A lysine on a helix of the target, a surface-adhesin E family protein from Spirabiliibacterium, places a positive charge beside a largely hydrophobic patch of strands and loops. Our binder is a nanobody that meets this site mainly through CDR3. All structures and binding effects here are computed predictions, not experimental results.

Target sequence: MKKWIIFCLGMCSLSTWANQWHYIADTLTGDKIYINLQRSRVLTDRVWVKVNFKKPRNDLGEQKGITHLMMEYQYSCDDWTIANRQTLIYGKHNKKIGQETNKKPQAQPMPDTAKDGILKTICRK

Starting nanobody: QVQLVESGGGPVEAGGSLRLSCAASGRTSSIYAMAWFRQAPGKEREFLSVLRLSDGSTSIADSVKGRFTMSRDPAKITVYLQMNGLKPEDTAVYYCAAALSALFPTGRDSLFYDDWGQGTQVTVSS

In silico complex, binder last:
């Protein structure tokens, strides 16, 4: 999806993230996954992924009205490993309503899951 | 890292029952939920059931409600899937998965599960 060029004329104040989000897949429930192609120059083994839900979600846990997630992954193409490091939780009007961080070890993802798809995209396989 | 090992699969006649087990080891204190999925040949992975470890509450997919029941061992991080009234369309590899995020302990998509077992085959003959 390459429609980001037009956005700067009317949308520059709204987004530091929007012009870098590229659609890559649907989740098993049909929500949309985007990858941010801009990578940290300090942490070159990190990538951000956005999950946009078709409808606001009230059924994932205690947080209600979740419209999208931004998830940071640490990865290795050489080892084919990945781990979530941060998850930012958003509600309506792009309001941040929650966050989690974690330090779990990187692991090879189960084939044909969302994490395997993220690696295939990042590592160009 | 959490390791998950499924057991209890195998051949069974239609109408029969099986009880699957999934034992967790490793850093099990970080597990917030455990779930069962299945995948038949040529089909997408299907969510079946999730159990939240904090209170033992469960949720079951409509497609198997009334036939499958999820439970846990109160002494261990082990969960079970009791499958009754099995049909040939229940033939699949059954996977156990663990969620290590406190935010999404009832999520039904594979995105929300961090660790997976290797699977156990269930084959239902007519």
């Amino acid at each position: 999806m390459k429609k980001w060029i037009i956005f700067c004329l009317g949308m520059c104040s709204l987004s530091t993230w929007a012009n870098q989000w590229h659609y890559i897949a649907d989740t098993l429930t049909g929500d949309k996954i985007y990858i941010n192609l801009q990578r940290s120059r300090v942490l070159t083994d990190r990538v951000w992924v956005k999950v946009n839900f078709k409808k606001p979600r009230n059924d994932l846990g205690e947080q209600k009205g979740i419209t999208h997630l931004m998830m940071e992954y640490q990865y290795s193409c050489d080892d084919w490993t990945i781990a979530n490091r941060q998850t930012l939780i958003y509600g309506k009007h792009n309001k941040k309503i929650g966050q989690e961080t974690n330090k779990k070890p990187q692991a090879q993802p189960m084939p044909d899951t969302a994490k395997d798809g993220i690696l295939k995209t990042i590592c160009r396989k | 890292q959490v390791q998950l090992v499924e057991s209890g699969g195998g051949p069974v006649e239609a109408g029969g029952s099986l009880r699957l087990s999934c034992a967790a080891s490793g850093r099990t204190s970080s597990i917030y939920a455990m779930a069962w999925f299945r995948q038949a040949p040529g089909k997408e992975r299907e969510f079946l059931s999730v159990l939240r470890l904090s209170d033992g509450s469960t949720s079951i997919a409509d497609s198997v409600k009334g036939r499958f029941t999820m439970s846990r061992d109160p002494a261990k991080i082990t969960v079970y899937l009791q499958m009754n009234g099995l049909k040939p369309e229940d033939t699949a590899v059954y996977y156990c998965a663990a969620a290590l995020s406190a935010l999404f302990p009832t999520g039904r998509d594979s995105l929300f599960y961090d660790d997976w077992g290797q699977g156990t085959q269930v084959t239902v003959s007519s």

Numbering runs sequentially along each chain, without an antibody scheme. The lysine is target K115, which starts out paired with binder D114. Binder L103, F104, L111 and F112 cover the hydrophobic patch, while framework residues Y95 and W116 rest on target M110. Each variant is made from the current lead and compared with it.

## Variant 1: D114→Y

When D114→Y is modeled in CDR3, the complex is destabilized. The aspartate forms a salt bridge with target K115, whereas the tyrosine variant cannot be placed reliably. Loss of the charge pair is a plausible cause, and the starting design remains the current lead.

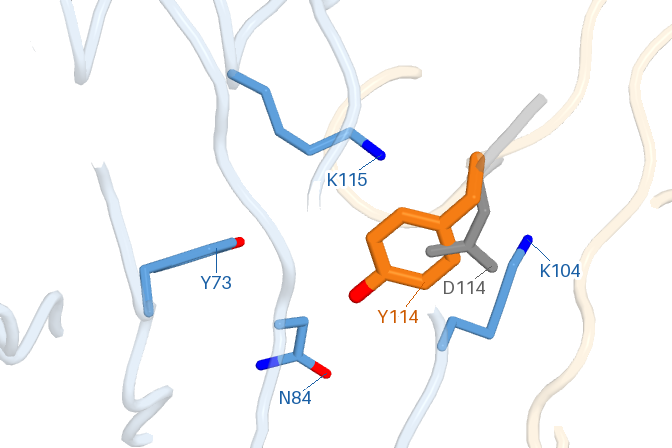
Binder D114→Y, with the old side chain in gray, the new one in orange, and target Y73, N84, K104 and K115 in blue. Throughout, dashed lines are the polar contacts of just the one model drawn; the text follows the consensus of the predictions, so the two can differ.

## Variant 2: L111→P

The CDR3 mutant L111→P has greatly diminished predicted binding. Leucine lies against target M71 and A114, and no dependable pose emerges with proline. Proline has less reach and constrains the backbone, either of which could spoil the fit. Leucine stays.

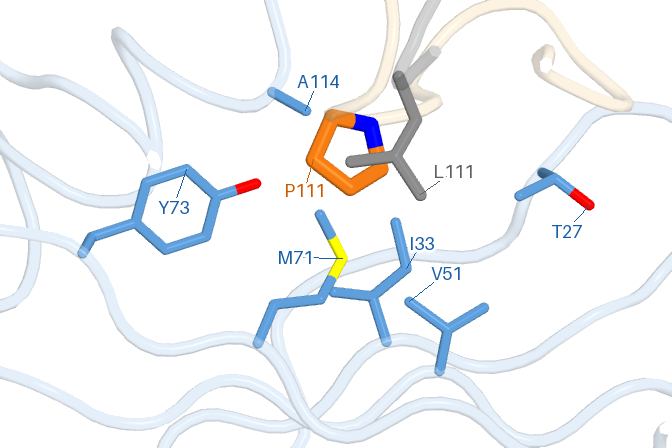
Binder L111→P among target T27, I33, V51, M71, Y73 and A114.

## Variant 3: L111→R

With L111→R, affinity is expected to fall sharply. Arginine has the length to reach leucine's partners, target M71 and A114, but its placement is uncertain. A charge is probably costly in this nonpolar spot. Together, the two rejected mutations suggest a need for leucine's hydrophobic shape.

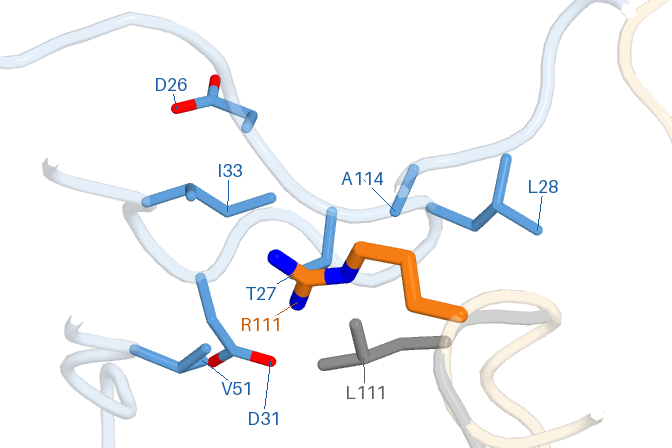
Binder L111→R laid onto the current lead's pose, near target T27, D31, I33, V51 and A114.

## Variant 4: D109→Q

Modeling D109→Q in CDR3 strongly destabilizes the complex. The aspartate sits against target T27 and L28 and hydrogen-bonds to the backbone of target L28 and T29. Glutamine yields no trustworthy pose. A short carboxylate suits the backbone NH groups of a loop, and a longer, neutral amide may be unable to copy that arrangement. Aspartate is retained.

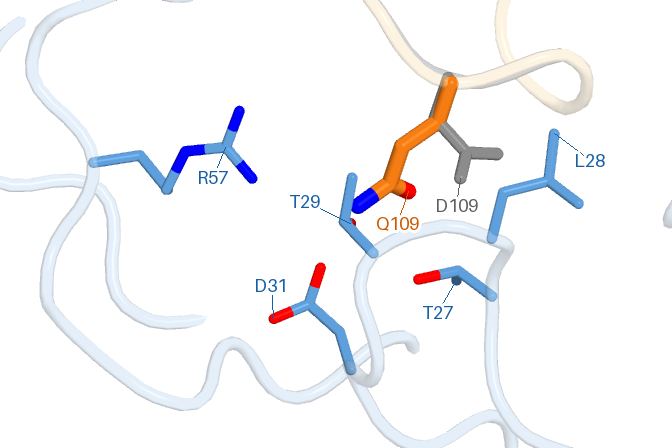
Binder D109→Q laid onto the current lead's pose, beside target T27, L28, T29, D31 and R57.

## Variant 5: F112→W

The CDR3 mutant F112→W shows enhanced predicted binding. Phenylalanine touches target L60, while tryptophan reaches target V51, F53 and L69, so the larger ring seems to fill the hydrophobic patch better. Elsewhere, binder A102 gains a backbone-to-backbone hydrogen bond with target G61, and binder T106 loses its bond to the backbone of target D59. This variant becomes the current lead.

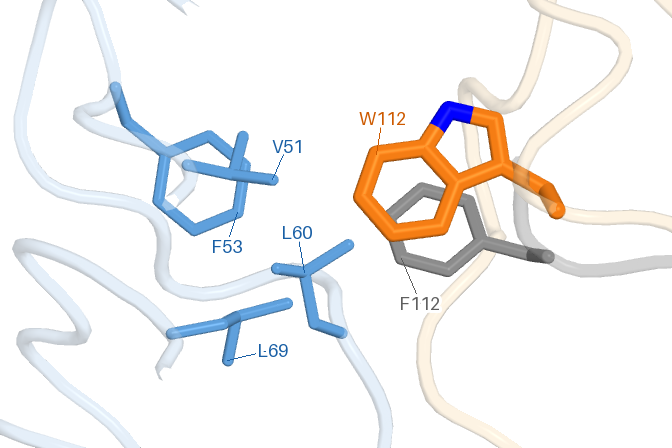
Binder F112→W with target V51, F53, L60 and L69.

## Variant 6: D114→Y

If D114→Y is made alongside binder W112, predicted affinity drops steeply. Here the aspartate has a backbone hydrogen bond to target K104 as well as its salt bridge with target K115. Tyrosine again gives no reliable pose, so better hydrophobic packing apparently cannot make up for the missing acid. The mutation is dropped.

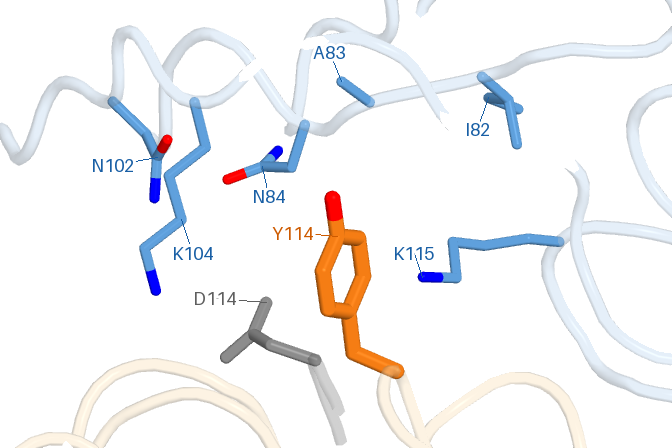
Binder D114→Y near target N84, N102, K104 and K115.

## Variant 7: S101→E

When S101→E is modeled in CDR3, the complex is severely destabilized. Serine hydrogen-bonds to E100 on a target strand. The glutamate variant has no well-defined pose, but it would replace a donor with a negative charge facing another acid, making repulsion a likely explanation. Serine stays.

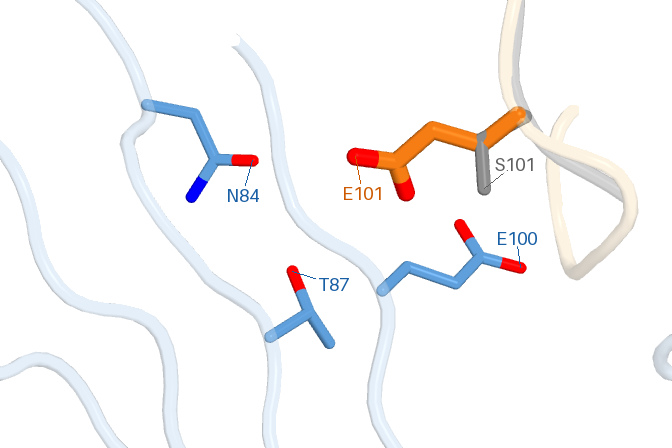
Binder S101→E laid onto the current lead's pose, with target N84, T87 and E100.

## Variant 8: A33→G and S110→D

The double mutant A33→G and S110→D has enhanced binding in the model. Binder position 33, in CDR1, makes no consistent target contact either way. In CDR3, D110 does what serine did, touching target T113 and hydrogen-bonding to the backbone of target A114. Aspartate often suits the start of a helix, which may matter here.

Binder W112 also gains contact with target M71, while the framework loses a hydrogen bond from binder Q39 to target D112 and contact between binder R45 and target T113. Neither mutation can be credited alone, and both enter the current lead.

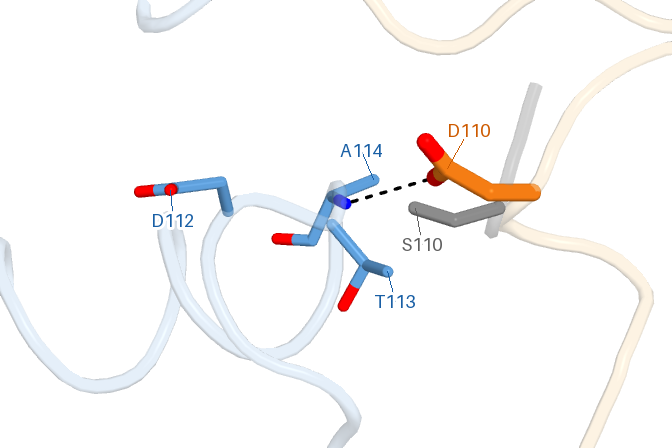
Binder S110→D beside target D112, T113 and A114.

## Variant 9: L100→F

With L100→F in CDR3, affinity is expected to stay about the same. Both side chains lean on target K104, whose salt bridge shifts from binder D114 to binder D115. The ring appears to add little over leucine and is not carried forward.

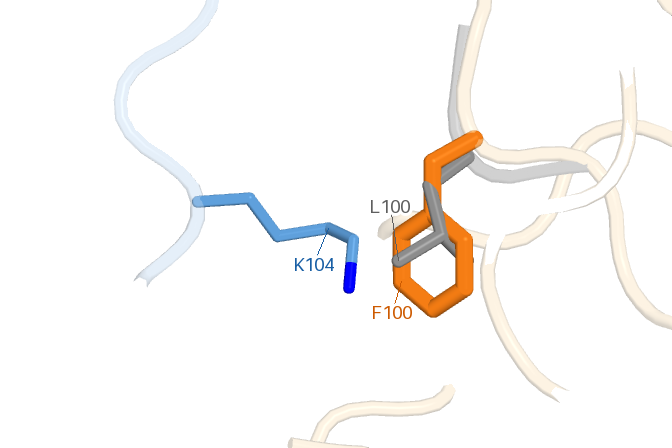
Binder L100→F next to target K104.

## Variant 10: R108→Y

Modeling R108→Y in CDR3 leaves the complex much less stable. Arginine only grazes target L28 and T29, whereas tyrosine settles against both. These contacts do not explain the loss, a reminder that closer packing need not mean a better design. Arginine is kept.

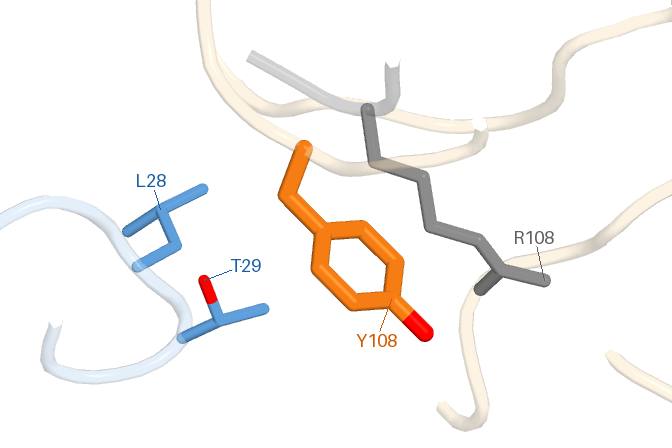
Binder R108→Y with target L28 and T29.

## Variant 11: F104→Y

In the CDR3 mutant F104→Y, predicted binding is roughly preserved. Phenylalanine contacts target L60, L69, T87 and I89. Tyrosine keeps target L60 and T87, adding a hydrogen bond to the latter, but gives up the other two.

Nearby, binder L103 and P105 gain contact with target Q99 and G61 respectively, and binder T106 gains a backbone hydrogen bond with target L60. Gains and losses seem to cancel, and the current lead keeps phenylalanine.

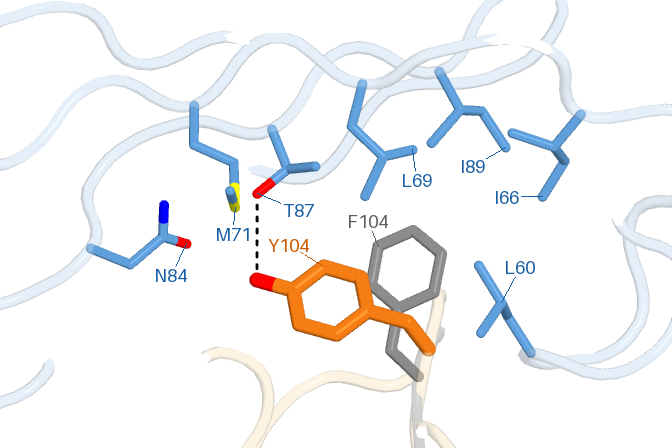
Binder F104→Y among target L60, L69, M71, T87 and I89.

## Variant 12: P105→A

With P105→A in CDR3, affinity is predicted to increase. In the current lead, proline only brushes target L60 and G61, and alanine makes no lasting contact.

The gains appear among its neighbors. Binder L100 forms a backbone hydrogen bond to target N102, and binder L103 forms backbone hydrogen bonds with target G61 and E100, although it no longer packs against that glutamate. Removing the proline ring may let the loop settle into a better bonding geometry. A105 joins the current lead.

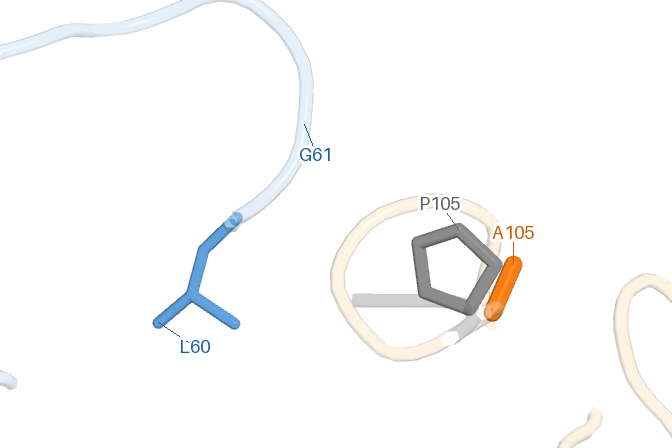
Binder P105→A near target L60 and G61.

## Variant 13: D114→Y

When D114→Y is modeled on this current lead, the complex is strongly destabilized. Aspartate now forms salt bridges with both target K104 and K115. Tyrosine lies against those lysines and target A83 and N84, and hydrogen-bonds to the backbone of target N84. Binder L111 gains a backbone hydrogen bond to target K115, while binder L100 loses its bond to target N102.

The new contacts apparently cannot repay the lost charge pairing, which fits the earlier results at this position. Aspartate stays.

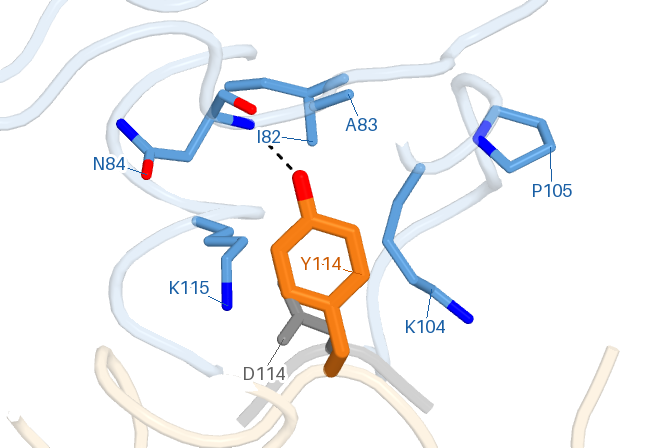
Binder D114→Y with target A83, N84, K104 and K115.

## Variant 14: D115→K

The CDR3 mutant D115→K leaves computed binding essentially intact. Either residue makes only glancing contact with target A107, which probably explains why a charge reversal is tolerated right beside the sensitive binder D114. The mutation is not adopted.

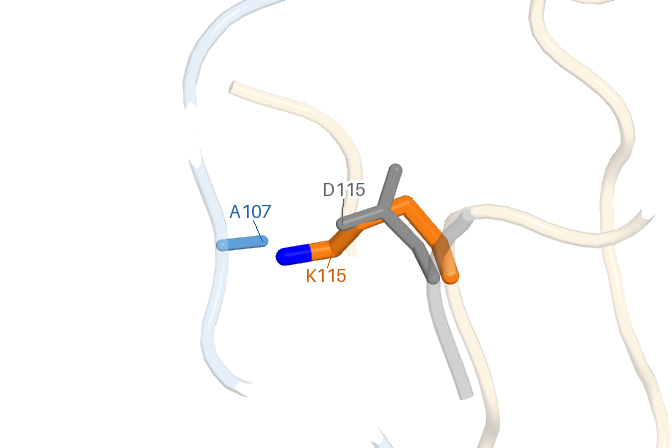
Binder D115→K beside target A107.

## Variant 15: S101→H

With S101→H, affinity is expected to decrease. Histidine touches target E100 but lacks serine's hydrogen bond to it. The backbone hydrogen bonds from binder L100 to target N102 and from binder L103 to target E100 also disappear. Taken with the glutamate result, this suggests that the position suits a small hydrogen-bond donor, and serine remains.

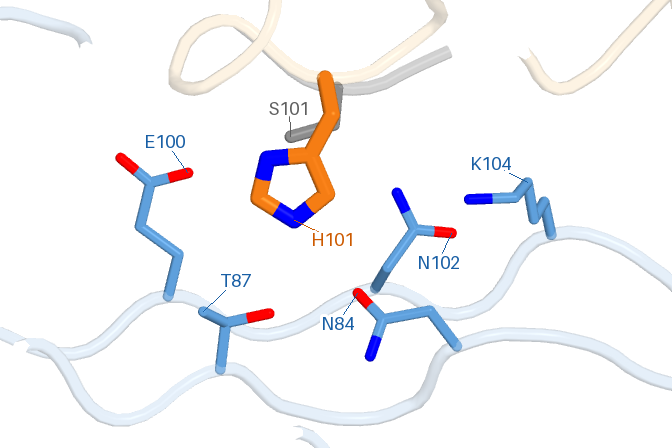
Binder S101→H among target N84, T87, E100, N102 and K104.

## What this target wants

The best design is variant 12, which carries A33→G, P105→A, S110→D and F112→W. It is predicted to bind far better than the starting nanobody, and its interface is modeled with confidence.

Final nanobody: QVQLVESGGGPVEAGGSLRLSCAASGRTSSIYGMAWFRQAPGKEREFLSVLRLSDGSTSIADSVKGRFTMSRDPAKITVYLQMNGLKPEDTAVYYCAAALSALFATGRDDLWYDDWGQGTQVTVSS

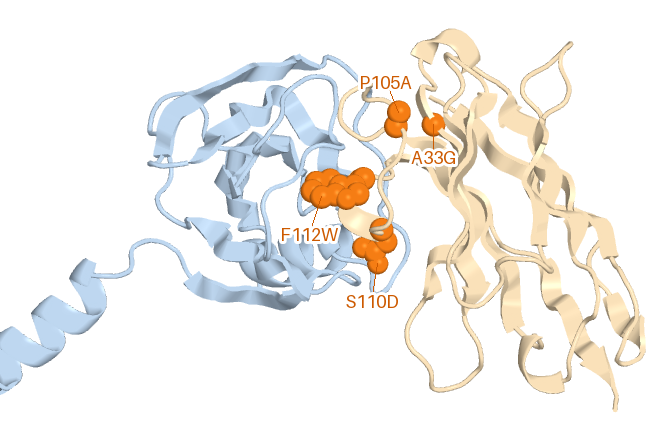
The whole final complex, with the target in pale blue, the binder in pale orange, and side chains that differ from the start as orange spheres.

The predictions favor a hydrophobic center in CDR3: tryptophan at binder 112 against target V51, F53, L69 and M71, leucine at binder 111 against target A114, and phenylalanine or tyrosine at binder 104. Binder L103 and the framework's Y95 and W116 add packing, though none of these was varied.

Around that center, they favor short polar side chains. Binder D114 pairs with target K104 and K115, binder D109 holds the backbone of target L28 and T29, and binder S101 bonds to target E100. Alanine is preferred to proline at binder 105, while binder G33 and D110 are supported only as a pair. Binder 100 tolerates phenylalanine, and binder 115 tolerates lysine.

On the binder, the predictions argue against proline or arginine at 111, glutamine at 109, glutamate or histidine at 101, and tyrosine at 108 or 114, even where the new side chain touches more of the target.